The target was a DUF2344 domain-containing protein from Actinomycetota, possibly a single domain of it.

Target sequence: MILRLQTTKVGKIRFASHRDIAKVWERSLRRAEIPLVYSEGFSPRPKISFGLALPTGAESECEYLDFHLDDQKYETSNISSIPQVLTKVLPEGITITGMVKMPKKYVSLQQSVTSTTWGIEVKENTKDVQKWKEIVLTSDELIIKRTRKGKQVVDDIRPYIRAIGVEEDVSKTTIKAELKTQPRSLRPSEFLVAAKPNLTMVRLRRLKQFIDTGDSQIGPLDLGDSLDSDLELCSS

Starting nanobody, numbered sequentially along the chain: DVQLQESGGGLVQAGGSLRLSCAASGSISSFFSTGWWRQAPGKEREFVARIRSDGDTNLADSVKGRFTISIDSAENTLALQMNRLKPEDTAVYYCFADSFNKYWGQGTQVTVSS

A model of the two together, with the target as the first chain:
Amino acid sequence: MILRLQTTKVGKIRFASHRDIAKVWERSLRRAEIPLVYSEGFSPRPKISFGLALPTGAESECEYLDFHLDDQKYETSNISSIPQVLTKVLPEGITITGMVKMPKKYVSLQQSVTSTTWGIEVKENTKDVQKWKEIVLTSDELIIKRTRKGKQVVDDIRPYIRAIGVEEDVSKTTIKAELKTQPRSLRPSEFLVAAKPNLTMVRLRRLKQFIDTGDSQIGPLDLGDSLDSDLELCSS
Amino acid sequence: DVQLQESGGGLVQAGGSLRLSCAASGSISSFFSTGWWRQAPGKEREFVARIRSDGDTNLADSVKGRFTISIDSAENTLALQMNRLKPEDTAVYYCFADSFNKYWGQGTQVTVSS
């Protein structure tokens, strides 16, 4: 059985690397006595798949992972309690906010997600950020240079920028941005240098992840079946 | 402080059309997204339509092919064109703007008679 979890990553745990988070999940699943299917081969590993990478230091309200439950070793009536059991053994800041059963054959999280929304606190004042936003939204092209495998690549990032909101909250300027993840993920750091003057990131939080099906925009949990109708989904 | 004001509601016979407008105190096109929700008597408020900063739109399944959402930048208004109206479309229609805070209009009544 394949289960997809939606989680937070907030507070001090935001400084844990991707590798550290993978270790946290392996230990937490073991500590919660959740039996996993293991990979074949010389050094078997538990079957756990993570979604889109989160920059170290960023927080998130909607992280995703899939794991393969060995349902021959686990009481079916206890599956709906997995979120509560795991949340008790996970580090502070990682909370399970949704769980679904995935079909036997499915597209990976990284290939499925088409855009994400970010909350970005910046150093610049709200008036200057509003001017910056207007420049970005009215530009036909926004050319950046980046290094890939030792080569300088020129990208037009304007098509990756779907929406920008700007608000002031307690003397802090925050940007809400929807950035595309296909054909590649546009990074918030790349977005903030899209126009002059460049904006300075203070804090970063991923708010939502979306899958564009052509007819609608859904969340990663919408690709599976609900096991607990009382759980809320991270959507729209 | 953002203020939203709907107009264009009223009474119409089934099969008829109405055009709702929403005026904003700031630039309507500068929000993360803007849209329309509706509430029928005794029901919860439900999503109708949304338009994002890049111009992309989403509509509820119940109104697809009948309703169109647009922004008129010259008038600084959000519009909802409602065609082939049904009695089930009877509701108070609310303009909505999304940033980090959510802003709502006061609502305009739409009544569709059979």
């Amino acid at each position: 059985m394949i289960l997809r979890l939606q989680t937070t990553k907030v507070g001090k745990i935001r400084f844990a690397s991707h590798r550290d988070i993978a270790k946290v999940w392996e230990r937490s699943l073991r500590r919660a006595e959740i039996p996993l299917v293991y990979s074949e081969g010389f050094s078997p590993r538990p079957k756990i798949s993570f979604g889109l990478a989160l920059p170290t230091g960023a927080e998130s309200e909607c992280e995703y992972l899939d794991f393969h439950l060995d349902d021959q070793k686990y009481e079916t009536s206890n599956i709906s309690s997995i979120p509560q059991v795991l949340t008790k053994v996970l580090p502070e800041g990682i909370t399970i906010t949704g769980m679904v059963k995935m079909p036997k054959k499915y597209v990976s999280l990284q290939q499925s997600v088409t855009s994400t929304t970010w909350g970005i606190e910046v150093k610049e004042n709200t008036k200057d950020v509003q001017k910056w936003k207007e420049i970005v939204l009215t530009s036909d092209e926004l050319i950046i240079k980046r290094t890939r495998k030792g080569k300088q690549v020129v990208d037009d990032i304007r098509p990756y920028i779907r929406a920008i909101g700007v608000e002031e909250d307690v003397s802090k300027t925050t940007i809400k941005a929807e950035l595309k993840t296909q054909p590649r993920s546009l990074r918030p750091s790349e977005f903030l240098v899209a126009a002059k003057p460049n904006l300075t990131m203070v804090r970063l939080r991923r708010l939502k992840q979306f899958i564009d099906t052509g007819d609608s925009q859904i969340g990663p949990l919408d690709l599976g079946d609900s096991l607990d109708s009382d759980l809320e989904l991270c959507s729209s | 402080d953002v203020q939203l004001q709907e107009s264009g509601g009223g009474l119409v016979q089934a099969g008829g059309s109405l055009r709702l407008s929403c005026a904003a105190s700031g630039s309507i096109s500068s929000f993360f997204s803007t849209g329309w929700w509706r509430q029928a008597p005794g029901k919860e408020r439900e999503f109708v339509a949304r338009i994002r900063s890049d111009g992309d739109t989403n509509l509820a399944d119940s109104v697809k092919g009948r309703f169109t959402i647009s922004i008129d930048s010259a008038e600084n208004t959000l519009a909802l064109q409602m065609n082939r109206l049904k009695p089930e479309d009877t509701a108070v229609y609310y303009c909505f703007a999304d940033s980090f805070n959510k802003y709502w209009g006061q609502g305009t009544q739409v009544t569709v008679s059979s």

All structures and outcomes here were computed rather than measured, and real binding may differ.

The first trial, S53T in the binder's CDR2, was predicted to be very harmful. Ser53 had only grazed the target's Leu137, Arg162, Ala163 and Ile164, and with threonine the complex could not be modelled with confidence. Threonine keeps the hydroxyl and adds just a methyl group, which suggested that there was little spare room here. The starting design remained the baseline.

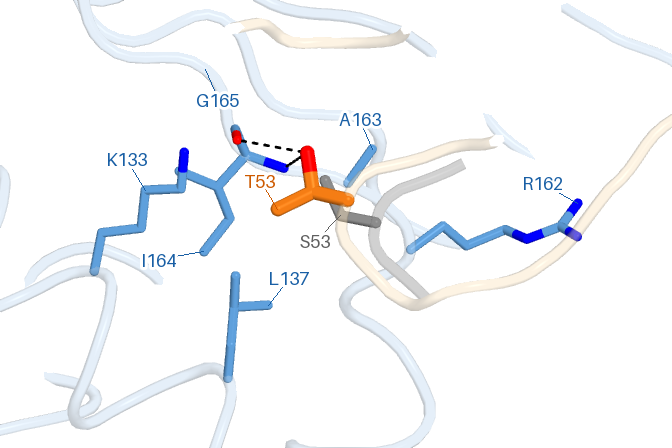
S53T near the target's Leu137 and Arg162 to Gly165, with the old side chain gray, the new one orange and target residues blue. Only one of the repeated predictions is pictured each time, with dashes for its possible hydrogen bonds; only those that persist from model to model count as bonds in the text.

The neighboring mutation D54E was computed to be strongly unfavorable and was discarded. The binder's Asp54 had lain against the target's Arg162, forming a salt bridge with its side chain and a hydrogen bond between the two backbones. Glutamate offered the same charge, yet gave no reliable pose. Its extra length may have been hard to accommodate where the chains came so close.

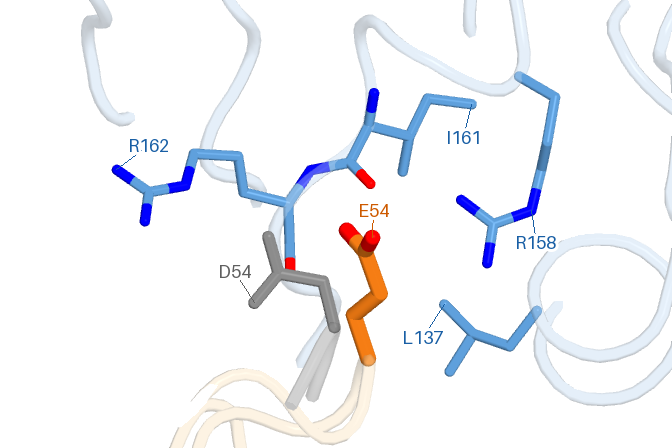
D54E with the target's Leu137, Arg158, Ile161 and Arg162.

D56L, also in CDR2, was expected to hurt and was not kept. The binder's Asp56 had formed its own salt bridge with the target's Arg162, and the leucine variant could not be placed confidently. A hydrocarbon side chain cannot pair with a guanidinium group, so the loss of charge was a likely cause.

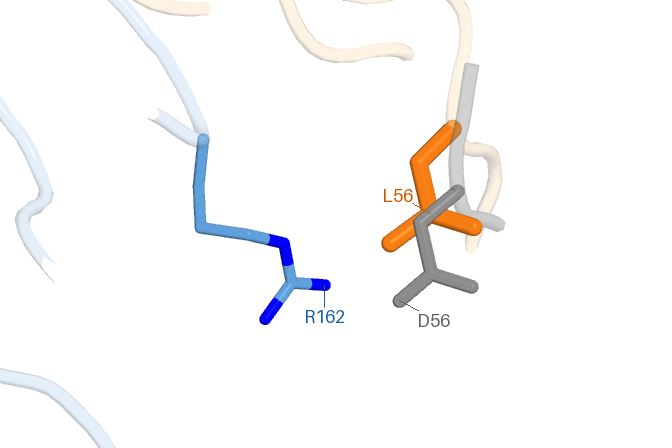
D56L beside the target's Arg162.

With S53I, the nanobody was predicted to bind much more weakly than the baseline. A larger hydrophobic residue might have extended the faint contacts of Ser53 with the target's Leu137 and Ile164, but no dependable complex emerged. Isoleucine, like threonine, branches at the beta carbon, and both probably put too much bulk near the target. Serine stayed.

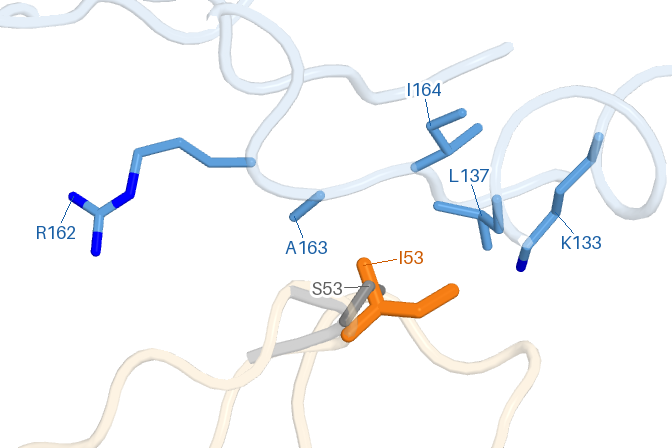
S53I overlaid on the earlier design's pose, with the target's Lys133, Leu137, Arg162, Ala163 and Ile164.

In CDR1, F32I was far inferior by the score and was dropped. The binder's Phe32 had rested across the target's strands, touching Thr117, Ala163, Lys176, Ala177 and Glu178. With isoleucine the binding mode became uncertain. A broad, flat ring can cover small residues and the aliphatic stems of charged ones, and a shorter, branched side chain presumably could not span the same patch.

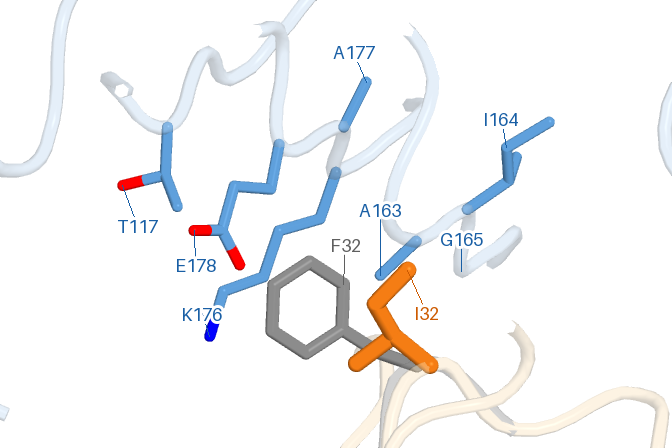
F32I overlaid on the earlier design's pose, among the target's Thr117, Ala163 to Gly165 and Lys176 to Glu178.

The CDR3 mutation N101D was predicted to be harmful, leaving the baseline unchanged. The binder's Asn101 had made a hydrogen bond to the target's Glu167, whereas the aspartate variant had no trustworthy pose. Aspartate has nearly the same shape as asparagine, but replaces a hydrogen bond donor with a negative charge, which the target's carboxylate would probably repel.

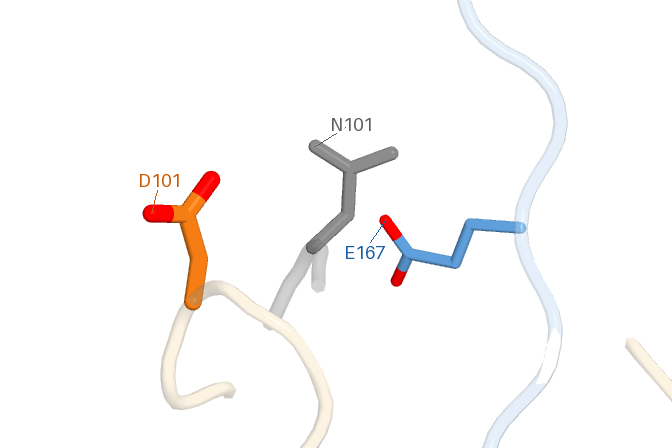
N101D beside the target's Glu167.

D54G was predicted to bind much more tightly and became the baseline. The binder gave up the salt bridge and packing between Asp54 and the target's Arg162, but Gly54 preserved the backbone-to-backbone hydrogen bond. Elsewhere, the binder's Arg52 now packed against Arg162, and the backbone of its Phe31 bonded to the target's Lys133. Glycine takes up the least room and can adopt backbone angles that strain other residues, and either property may have let the loop settle more closely. That apparently outweighed the lost ion pair.

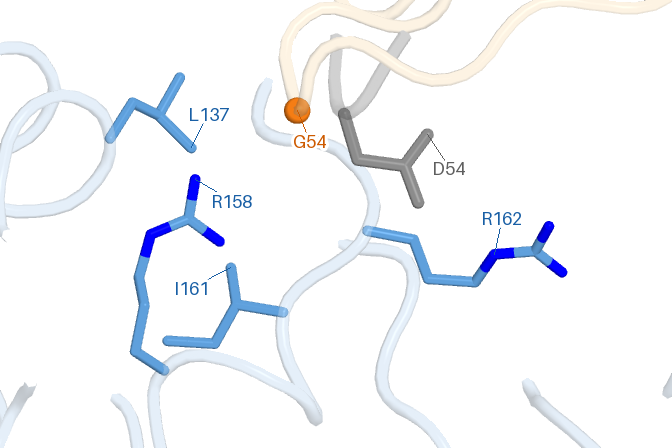
D54G with the target's Leu137, Arg158, Ile161 and Arg162.

At the same position, G54R was computed to be highly unfavorable, so glycine was retained. Gly54 had met the target's Arg162 through its backbone alone, and the arginine variant could not be docked with confidence. Positive charge near the target's Arg158 and Arg162 may have contributed. Since negatively charged glutamate had also fared badly, however, side-chain size was the simpler explanation for the whole series.

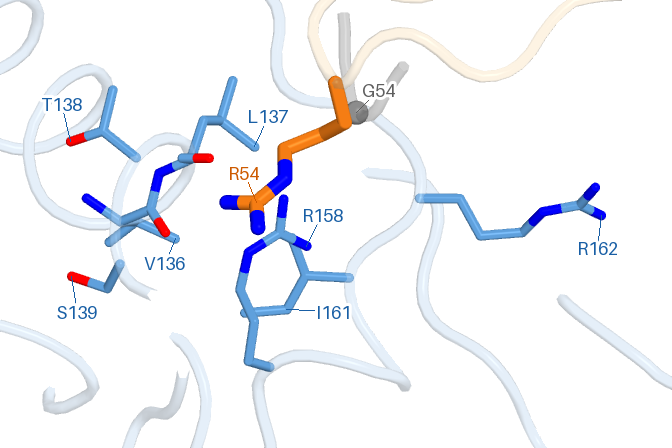
G54R overlaid on the earlier design's pose, with the target's Val136 to Ser139, Arg158, Ile161 and Arg162.

S29N in CDR1 was predicted to be harmless but brought no clear gain, and it was not carried forward. The binder's Ser29 and its replacement Asn29 both hydrogen-bonded through the backbone to Lys133, on a target helix. Because this contact did not use the side chain, one small polar residue could plausibly stand in for another.

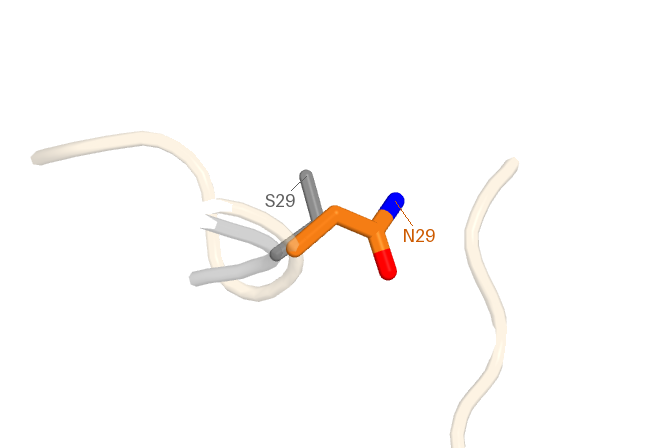
S29N, with no target residue close enough to be drawn.

F31D was inferior to the baseline by the score and was set aside. The backbone of the binder's Phe31 had bonded to the target's Lys133, but Asp31 only brushed Lys133 and Ile164, forming no salt bridge with the lysine. The binder also lost a backbone hydrogen bond from Ser30 to the target's Val166, along with the packing of Ser99 on Glu167 and of Phe100 on Gly119. These scattered losses suggested that the aromatic residue had helped to hold the binding loops in position.

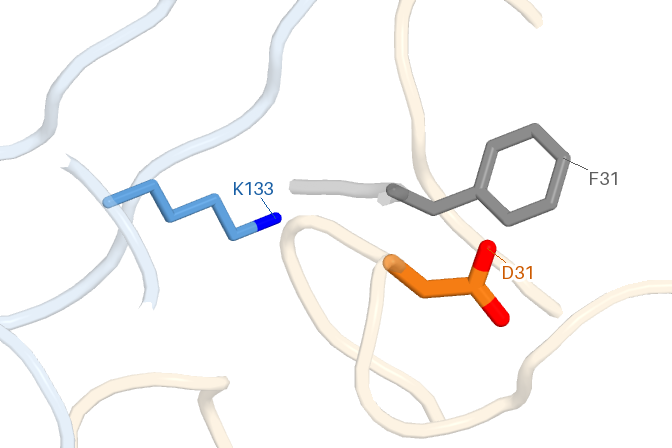
F31D near the target's Lys133.

R52V in CDR2 was computed to be about neutral, and the baseline kept its arginine. The binder's Arg52 had formed a salt bridge with the target's Glu178 and a hydrogen bond with Gln217, while lying close to the like charge of Arg162. Val52 retained only the packing on Arg162 and Ala163. Meanwhile, the backbones of the binder's Phe100 and Asn101 gained hydrogen bonds to the target's Glu167, but its Asp98 lost a salt bridge with Lys176 and its Arg50 came near Arg162. The gains and losses may simply have cancelled.

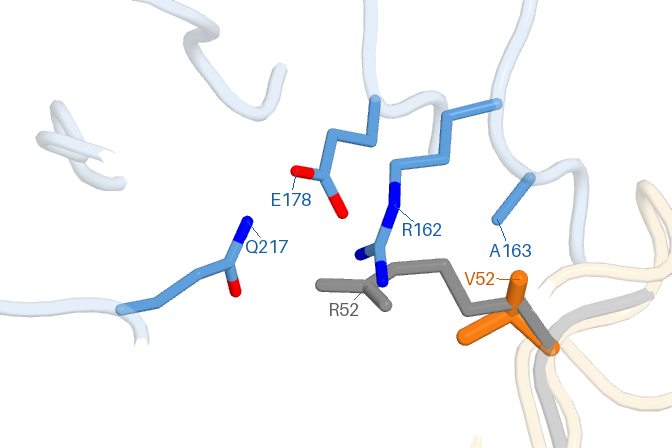
R52V among the target's Arg162, Ala163, Glu178 and Gln217.

S99M in CDR3 was expected to help, and it joined D54G in the baseline. The binder's Ser99 had packed on the target's Glu167 and made a backbone hydrogen bond to Lys176. Met99 kept both interactions and extended the packing to Gly165, Val166 and Lys176. Its flexible, nonpolar side chain probably suited the space that Gly165 left open on the strand. In CDR1, Ser30 gained a hydrogen bond to the target's Gln130, while the backbones of Ser30 and Phe31 lost theirs to Lys133, an exchange that did not prevent the improvement.

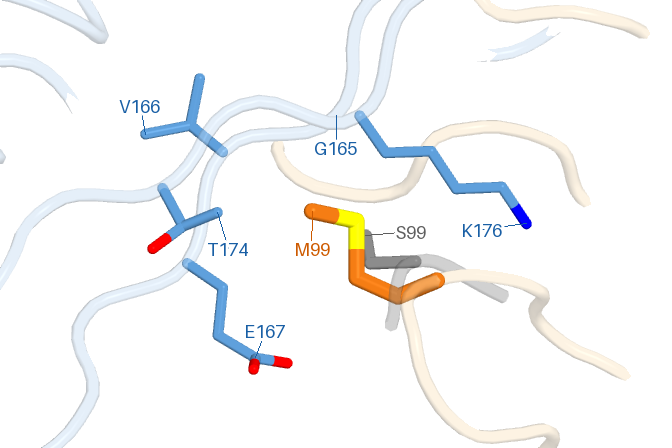
S99M with the target's Gly165, Val166, Glu167, Thr174 and Lys176.

D56E was superior by the score and was also taken into the baseline. Like Asp56 before it, the binder's Glu56 formed a salt bridge with the target's Arg162, and the backbone of Phe31 recovered its hydrogen bond to Lys133. The local contacts did not by themselves explain the gain, although a longer side chain may have reached the arginine with less strain. Together with the leucine result, this pointed to a preference for negative charge at position 56.

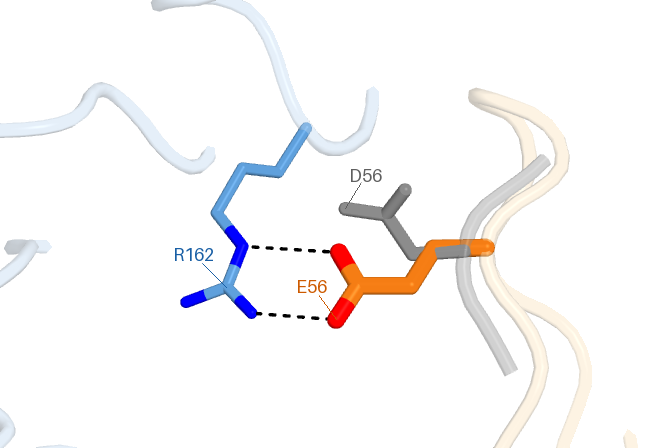
D56E beside the target's Arg162.

S53K was predicted to weaken binding greatly and was rejected. In this baseline, the binder's Ser53 hydrogen-bonded to the backbone of the target's Ile164, whereas lysine yielded no credible pose. A long, charged side chain could hardly reproduce such a short-range bond. Threonine, isoleucine and lysine differ widely in chemistry but all exceed serine in size, which strengthened the inference that the site was cramped.

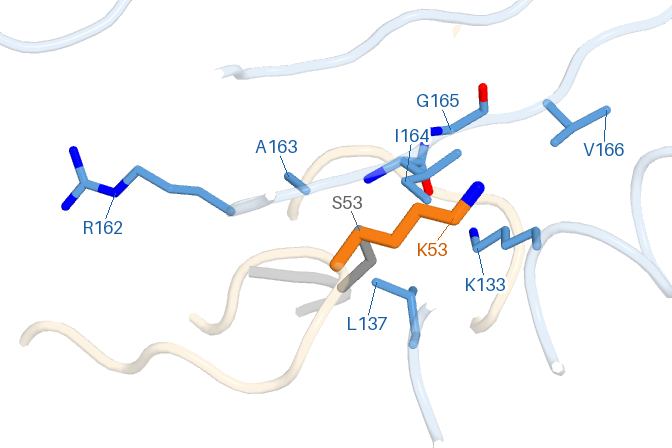
S53K overlaid on the earlier design's pose, with the target's Lys133, Leu137 and Arg162 to Val166.

F32H was expected to hurt severely, and the baseline stood. The binder's Phe32 still covered the target's Thr117, Ala163 and Lys176 to Glu178, but with histidine the position of the nanobody was uncertain. Histidine is flat and aromatic, though smaller and more polar. Since isoleucine had also done poorly, the patch seemed to call for a ring that was both broad and hydrophobic.

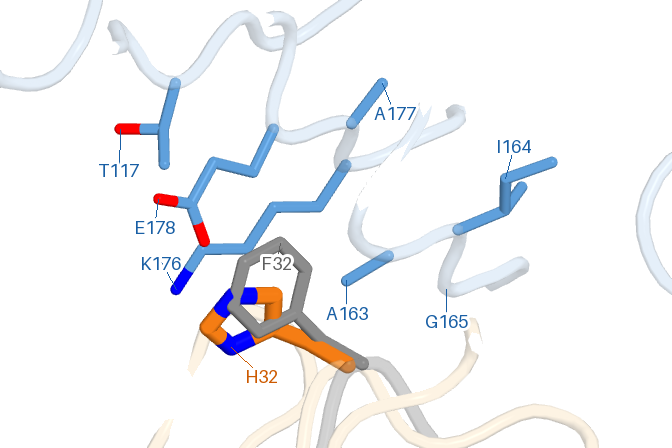
F32H overlaid on the earlier design's pose, among the target's Thr117, Ala163 to Gly165 and Lys176 to Glu178.

F31E was predicted to be very harmful and was not adopted. The backbone hydrogen bond from the binder's Phe31 to the target's Lys133 disappeared, and Glu31 made only glancing contact with Lys133 and Ile164. The binder's Phe32 gained packing on Ile164 but left Thr117, Met99 stopped packing on Lys176, and Ser30 lost its backbone bond to Val166. As with aspartate, the acid found no salt bridge, and removing the ring appeared to unsettle the surrounding contacts.

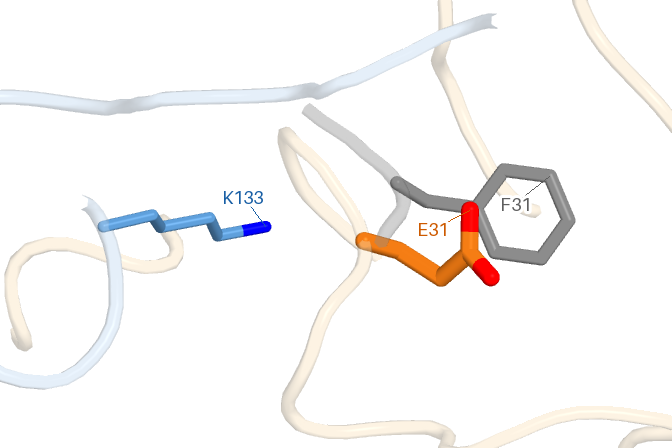
F31E near the target's Lys133.

The best design carried D54G, D56E and S99M. It had a confidently modelled interface and was predicted to bind much more tightly than the starting nanobody.

Final sequence: DVQLQESGGGLVQAGGSLRLSCAASGSISSFFSTGWWRQAPGKEREFVARIRSGGETNLADSVKGRFTISIDSAENTLALQMNRLKPEDTAVYYCFADMFNKYWGQGTQVTVSS

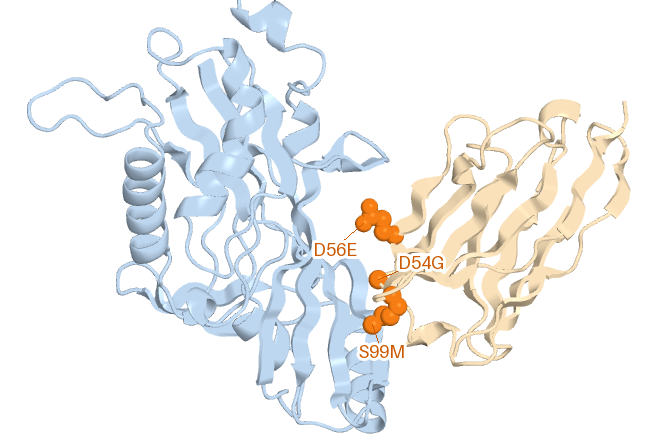
The whole final complex, with the target pale blue, the binder pale orange and the side chains that differ from the start as orange spheres.

Overall, the predictions favored a binder that lay close along the target's strand from Arg162 to Glu167, held by hydrogen bonds from the binder's Ser30, Ser53 and Gly54 to that strand's backbone. This called for small residues in CDR2, with serine at 53 and glycine at 54. The target's Arg162 was best served by an acid at binder position 56, preferably glutamate.

The face of the target's strands favored hydrophobic cover, with phenylalanine at binder position 32 over Thr117, Ala163 and Lys176 to Glu178, and methionine at 99 over Gly165 to Glu167. Phenylalanine was also preferred at 31, beside the target's Lys133. The binder's Phe100 packed between the target's Gly119, Glu167, Thr174 to Lys176 and Leu207, its Asp98 paired with Lys176, and its Asn58 and Lys64 reached Asp215, although none of these was tested by mutation. Binder positions 29 and 52 each tolerated the one substitution tried.

The changes to avoid, according to the predictions, were added bulk at 53 or 54, a smaller or more polar residue at 32, loss of the negative charge at 56, and an acid at 31 or at 101, near the target's Glu167.